# Designing a minibinder for the aspartate carbamoyltransferase regulatory chain

A leucine on an exposed β-strand marks the centre of this site on the aspartate carbamoyltransferase regulatory chain from Psychromonas ingrahamii. A 65-residue minibinder pairs with that strand and rests against a neighbouring helix. All structures and binding outcomes here come from computation, and none has been measured.

Target sequence: MQKKLQVEAIEHGSVIDHIPVQQGVKIIRFFNLTQTNEKITIGLNLATHTGQKKDLIKVENTFISDKQANQLALFAPHATINQIKDFKVVNKFQVQLPDSFIDVLACPNSNCISHHEPVDTRFYVKKKSTLKLKCHYCEKTFDHLFFSELD

Starting binder: QRFTEEETLRILKRNLGILLSAATPRRLAREFARVFGSETEGVIIDLVPRDGRYVATPRIIPLPN

Folding the sequences together gives this model.
């Protein structure tokens, strides 16, 4: 059993864990982490205890809320957020599917007014069945697979 | 399953939006592309702010068995 830590601990900040492989770099842009001017560490293709691989992000002195994190639910449904102070986890939560996605998804219907008007996109989610998303503006329903990767 | 160096470079430029001053973007893209799908290696990239930019320092790490 290897006893080395794959990623160094941080004193204050957030750790986004269990990111699907290949998505870690894209999350930097999603949360605008480079605008924080804080140190960021990206782990790519890291081991998990189940043998699967994951990506991971650490950002110092930045605390990501559950509301922000839940907007990742379509492409990182198992991601966890650890908020750390004084090298201790002070809060931990798993991404949960929100009731709606606001200003994070583009409508797949090219005729939707959301492509031409200065409006925030808004998609409504069904929680317990298929992950189908209904656009607020054109009212069309799309399979979640239209939104499974970060742009 | 594997990204080409060109695809990886596009992802880095699009998503980081920073000037990579200490390591060339091509070297970073090569390391990133190499570890996708690997059973034995991962990569750690430290992004350290410096003079309004980020310096990226990649390192390959062995994965535990």
């Amino acid at each position: 059993m290897q006893k080395k830590l794959q990623v160094e601990a941080i004193e204050h900040g957030s750790v986004i864990d269990h990111i699907p492989v290949q998505q870690g770099v894209k999350i930097i842009r999603f949360f605008n982490l480079t605008q924080t001017n804080e140190k960021i560490t990206i782990g790519l293709n890291l081991a998990t205890h189940t043998g699967q691989k994951k990506d991971l992000i650490k950002v110092e002195n930045t605390f990501i809320s559950d509301k922000q994190a839940n907007q990742l639910a379509l492409f990182a449904p198992h991601a966890t957020i650890n908020q750390i102070k004084d090298f201790k986890v002070v809060n931990k939560f798993q991404v949960q599917l929100p009731d709606s996605f606001i200003d994070v998804l583009a409508c797949p219907n090219s005729n939707c007014i959301s492509h031409h008007e200065p409006v925030d996109t808004r998609f409504y989610v069904k929680k317990k069945s298929t992950l189908k998303l209904k656009c607020h503006y054109c009212e069309k329903t799309f399979d979640h697979l239209f939104f499974s990767e970060l742009d | 399953q594997r990204f080409t160096e060109e695809e990886t470079l596009r992802i880095l430029k699009r998503n980081l939006g920073i000037l990579l001053s200490a390591a060339t973007p091509r070297r970073l893209a090569r390391e990133f592309a190499r570890v996708f799908g690997s059973e034995t290696e991962g990569v750690i990239i430290d992004l350290v702010p410096r003079d309004g930019r980020y310096v990226a320092t990649p390192r390959i790490i062995p994965l535990p068995n």

Each step makes one or more swaps in the baseline, the best design so far, and is compared with it.

## The first helix and the paired strand

Q: Binder Leu16, in the first helix, rests on target Val25 and Ile28, while Gly42, in the first strand, grazes target Leu44 and Asn45. What does Leu16Phe/Gly42Ala do?

A: The pair is predicted to be neutral and is not kept. Phe16 retains the leucine's partners and reaches target Thr34, and Ala42 meets target Asn45 and Leu46. Binder Pro49 and Tyr54 lose packing against the target's Asn37–Lys39 loop, which may offset those gains.

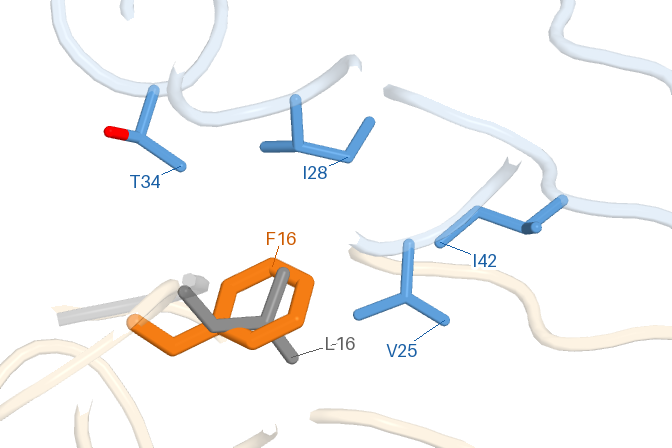
Leu16Phe beside target Val25, Ile28, Thr34 and Ile42, with the old side chain gray, the new one orange and target residues blue. Here and below, any dashes link polar atoms that lie close in one sampled model; the text follows the consensus of the predictions, so the two can differ.

Q: Binder Val43, in the first strand, forms a backbone hydrogen bond with target Leu44. How does Val43Leu fare?

A: The modelled interaction gets stronger, and Leu43 enters the baseline. The backbone bond persists, and the longer side chain now lies against Leu44, probably adding hydrophobic burial to the strand pairing. Binder Asn15 also gains a hydrogen bond to target Arg29.

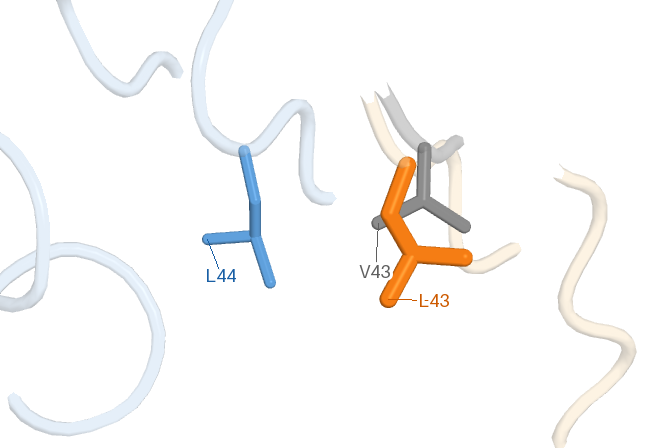
Val43Leu next to target Leu44.

Q: Further along the strand, binder Asp46 hydrogen-bonds to target Thr41. What follows from Asp46Ala?

A: The modelled interaction hardly changes, so the baseline stands. Alanine gives up the bond and only brushes target Ile40. The bond may be worth little overall, since a carboxylate must shed water to form it.

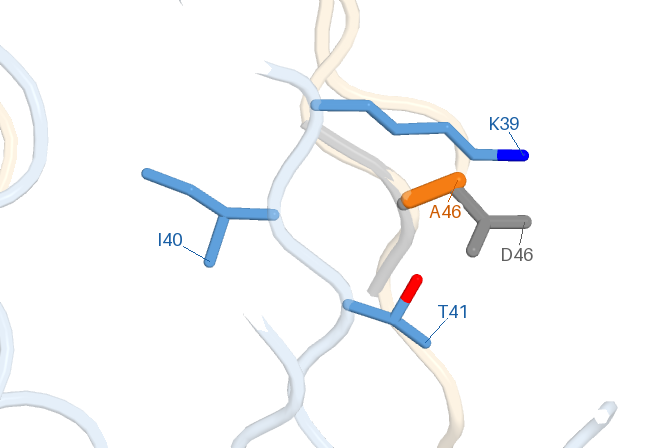
Asp46Ala with target Lys39, Ile40 and Thr41.

Q: Phe32Met/Asp46Ile replaces that same aspartate along with binder Phe32, which contacts target Val25 and Leu44 from the second helix. What is the result?

A: This pair is predicted to be beneficial, and both swaps carry forward. Flexible Met32 keeps the ring's partners, while Ile46 lies against target Lys39 and Thr41. Isoleucine suits a strand and can cover the nonpolar stem of a lysine. The alanine result suggests that removing the charge is not enough, but neither swap can be credited alone.

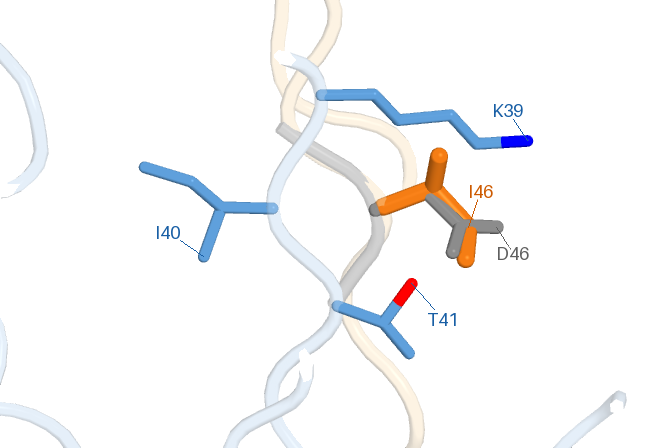
Asp46Ile with target Lys39, Ile40 and Thr41.

## Around target Gln22, Leu44 and Asn45

Q: Binder Leu63, in the C-terminal loop, touches target Leu46 and Lys53. What is the effect of Leu63Trp?

A: The swap is predicted to be neutral, and leucine stays. Trp63 hydrogen-bonds to the backbone of target Asn45 and leans on Ala47 and Lys53. The salt bridge from binder Glu39 to Lys53 disappears, so gains and losses may cancel.

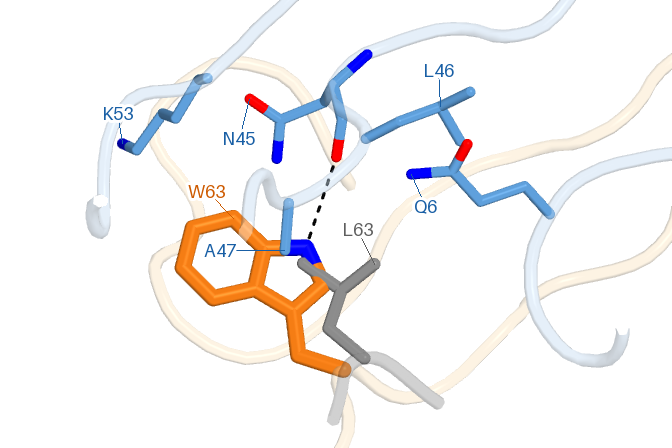
Leu63Trp among target Gln6, Asn45, Leu46, Ala47 and Lys53.

Q: Binder Phe36, in the loop after the second helix, sits against target Gln22, and Gly42 skims target Leu44 and Asn45. How does Phe36Ser/Gly42Ala compare?

A: The modelled interaction stays about the same, and neither swap is kept. Ser36 hydrogen-bonds to Gln22, and Ala42 contacts target Leu46. These contacts may compensate for the missing ring, or the ring may contribute little.

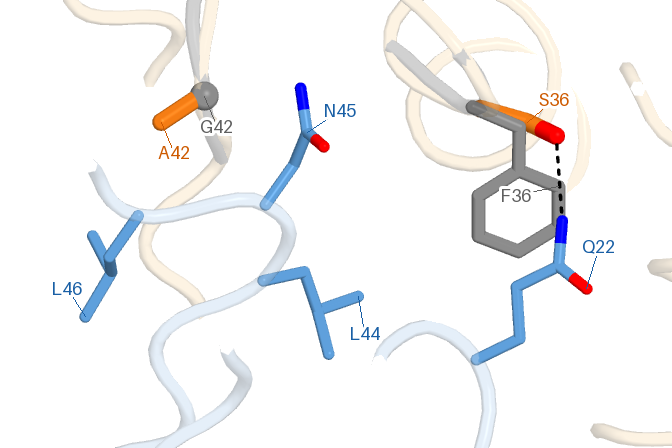
Phe36Ser/Gly42Ala with target Gln22, Leu44, Asn45 and Leu46.

Q: Binder Val35, in the second helix, touches target Asn45 and hydrogen-bonds to it through its own backbone. What happens with Val35Tyr?

A: The modelled interaction gets much weaker, so valine remains. Tyr35 keeps the hydrogen bond but loses the packing. Binder Met32 leaves target Val25, and binder Arg14 loses packing with target Arg29 and Asp151, although other contacts to Asp151 appear. The bulky ring plausibly shifts how the helices sit.

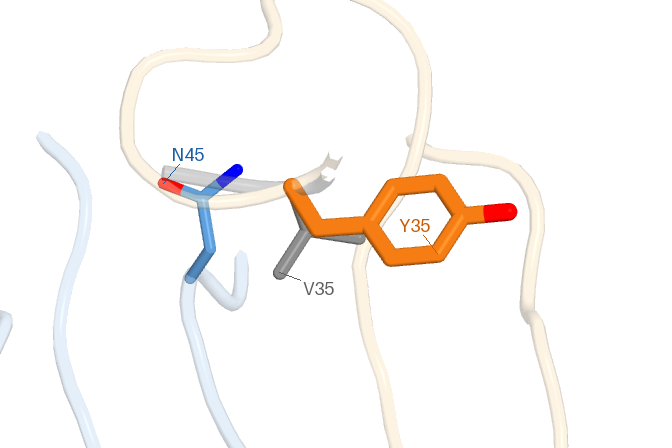
Val35Tyr beside target Asn45.

Q: Binder Phe3, in the N-terminal loop, has no lasting target contact in this baseline. What comes of Phe3Met?

A: It is predicted to be beneficial and joins the baseline. Met3 settles against target Gln22, binder Ile11 and Leu12 meet target Val25, and binder Phe36 reaches target Val21. A flexible chain may fit this edge more easily than a rigid ring, letting nearby residues close in.

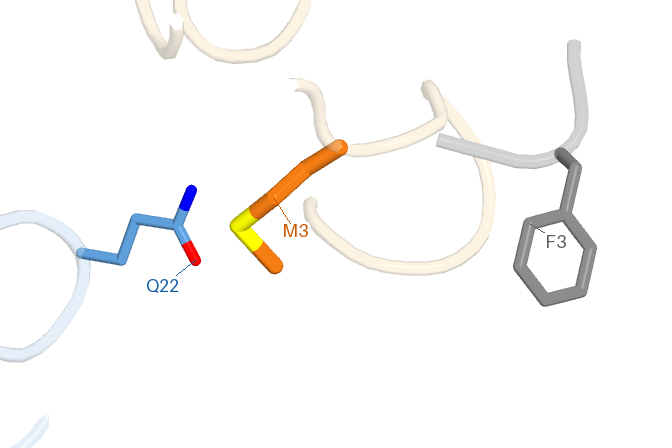
Phe3Met near target Gln22, with the old binder laid onto the new pose.

Q: Binder Leu43 engages target Leu44 through both backbone and side chain. Where does Leu43Tyr lead?

A: The swap is predicted to be strongly deleterious and is dropped. Tyr43 keeps both kinds of contact, so the local contacts do not explain the result. Further away, binder Gln1 and Met3 lose target Gln22, and binder Ile11 loses target Val25. Accommodating the larger ring may displace the binder.

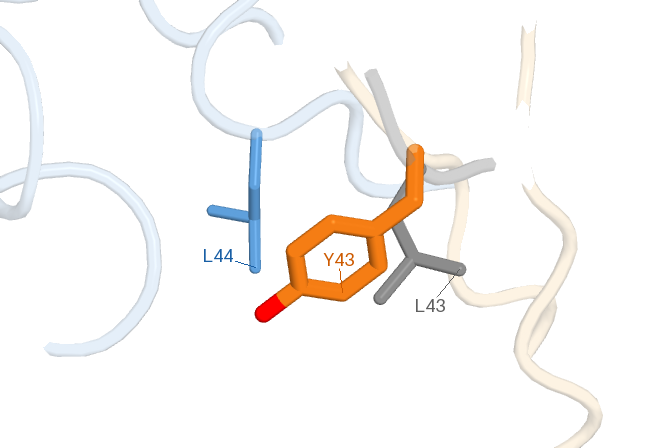
Leu43Tyr next to target Leu44.

## The helical face and its flanking loops

Q: Binder Leu19, in the loop after the first helix, contacts target Thr34. What does Leu19Asn change?

A: The modelled interaction holds roughly steady, and the baseline is unchanged. Asn19 finds no consistent partner, suggesting that this peripheral contact contributes little.

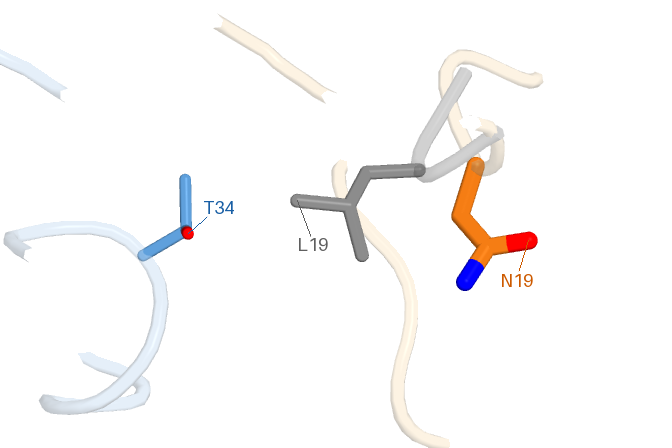
Leu19Asn near target Thr34.

Q: Binder Arg2, in the N-terminal loop, grazes target Gln22, while Phe36 now covers target Val21, Gln22, Leu44 and Asn45. How does Arg2Leu/Phe36Asn fare?

A: The modelled interaction gets weaker, and both swaps are discarded. Leu2 makes no lasting contact, and Asn36 touches and hydrogen-bonds to Gln22 alone. Binder Ile11 and Leu12 also leave target Val25. Since serine was tolerated at position 36 alongside Ala42, losing the ring is an incomplete explanation, and either swap could be responsible.

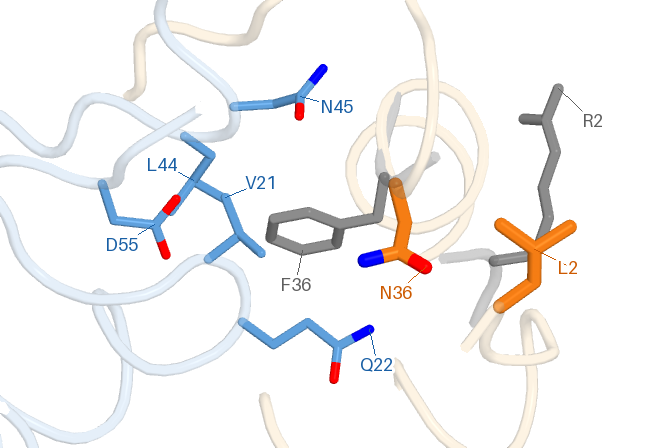
Arg2Leu/Phe36Asn with target Val21, Gln22, Leu44, Asn45 and Asp55.

Q: Binder Ile11, in the first helix, lies against target Val25 and Lys26, and Phe36 has the partners just described. What about Ile11Leu/Phe36Ser?

A: Together they are predicted to be neutral and are not adopted. Leu11 preserves the isoleucine's contacts, as suits a similar hydrophobe, while Ser36 only skims Gln22. The ring again looks dispensable, though it was never replaced on its own.

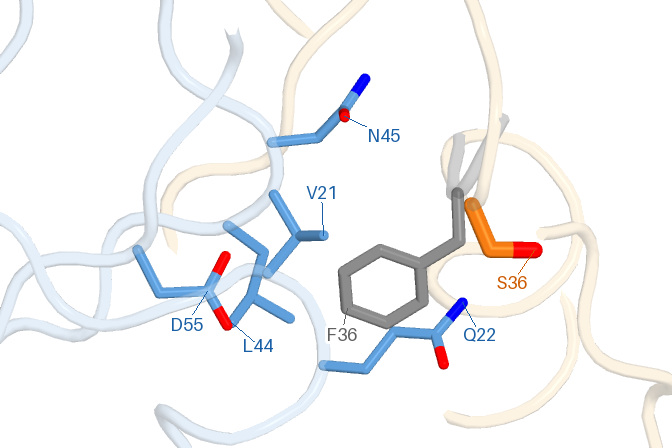
Phe36Ser with target Val21, Gln22, Leu44, Asn45 and Asp55.

Q: Ile11Glu puts a negative charge where the binder's isoleucine meets target Val25 and Lys26. What is the outcome?

A: This swap is predicted to be deleterious, so Ile11 stays. Glu11 scarcely reaches Lys26 and forms no salt bridge, and both it and binder Leu12 lose Val25. The position probably needs nonpolar surface more than a complementary charge.

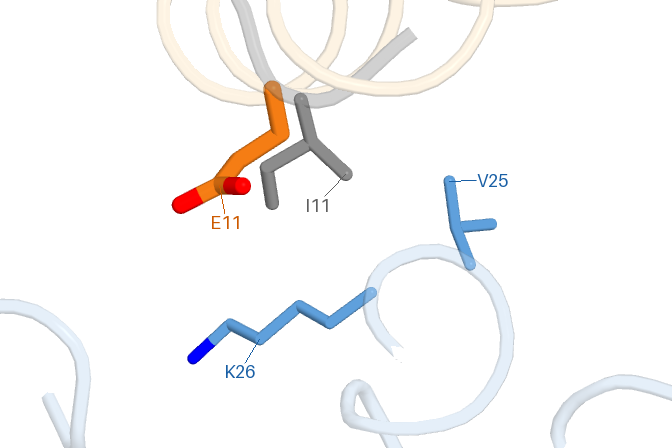
Ile11Glu beside target Val25 and Lys26.

Q: Binder Asn15, in the first helix, touches target Val25, Lys26 and Arg29 and hydrogen-bonds to the arginine. The backbone of binder Val35 bonds to target Asn45. What does Asn15Glu/Val35His do?

A: The modelled interaction gets far weaker, and the pair is rejected. Glu15 keeps Val25 and forms a salt bridge with Arg29 but loses Lys26, while His35 has no stable target contact. The tyrosine result makes bulk at position 35 a plausible cause, although Glu15 may share the blame.

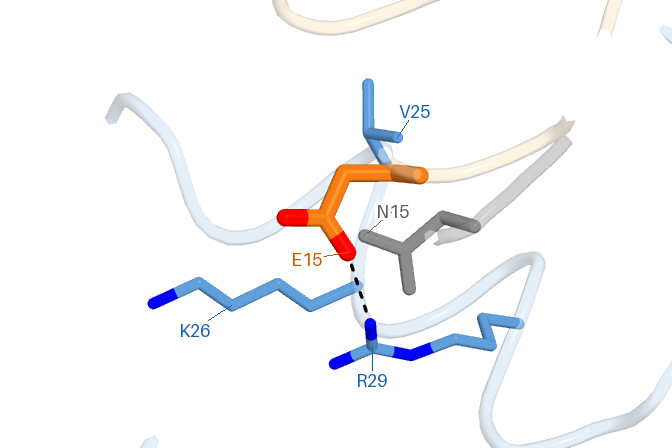
Asn15Glu with target Val25, Lys26 and Arg29.

## The whole interface

The best design carries Phe3Met/Phe32Met/Val43Leu/Asp46Ile. Its modelled interaction is far stronger than that of the start, and its interface is predicted with confidence.

Final binder: QRMTEEETLRILKRNLGILLSAATPRRLAREMARVFGSETEGLIIILVPRDGRYVATPRIIPLPN

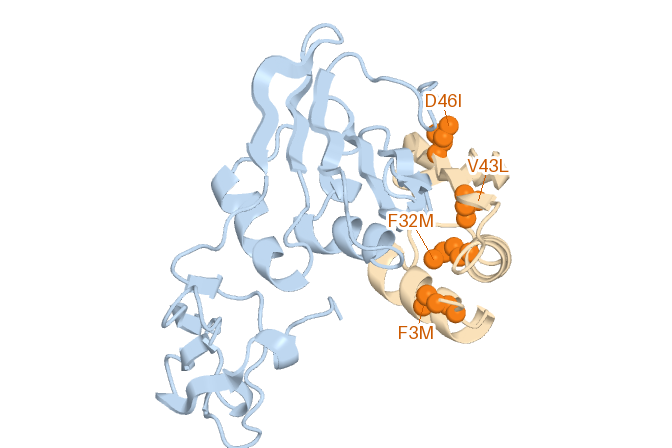
The final complex, with the target pale blue, the binder pale orange and side chains that differ from the start as orange spheres.

The predictions favor a binder strand whose positions 43, 45 and 47 pair with the backbone of target Leu44, Ile42 and Ile40. Leucine is preferred at binder position 43, where it adds side-chain packing, and methionine at 3, beside target Gln22. Binder Met32 and Ile46 are favored as a pair. Against target Val25 and Lys26, binder position 11 suits an aliphatic residue such as isoleucine or leucine.

The predictions argue against tyrosine at binder positions 35 and 43, glutamate at 11, and the combinations Arg2Leu/Phe36Asn and Asn15Glu/Val35His, making Asn15 and compact Val35 the safer choices. Positions 19 and 63 appear more forgiving. Overall, this target seems to prefer medium-sized nonpolar side chains around an intact strand pairing to added aromatic bulk.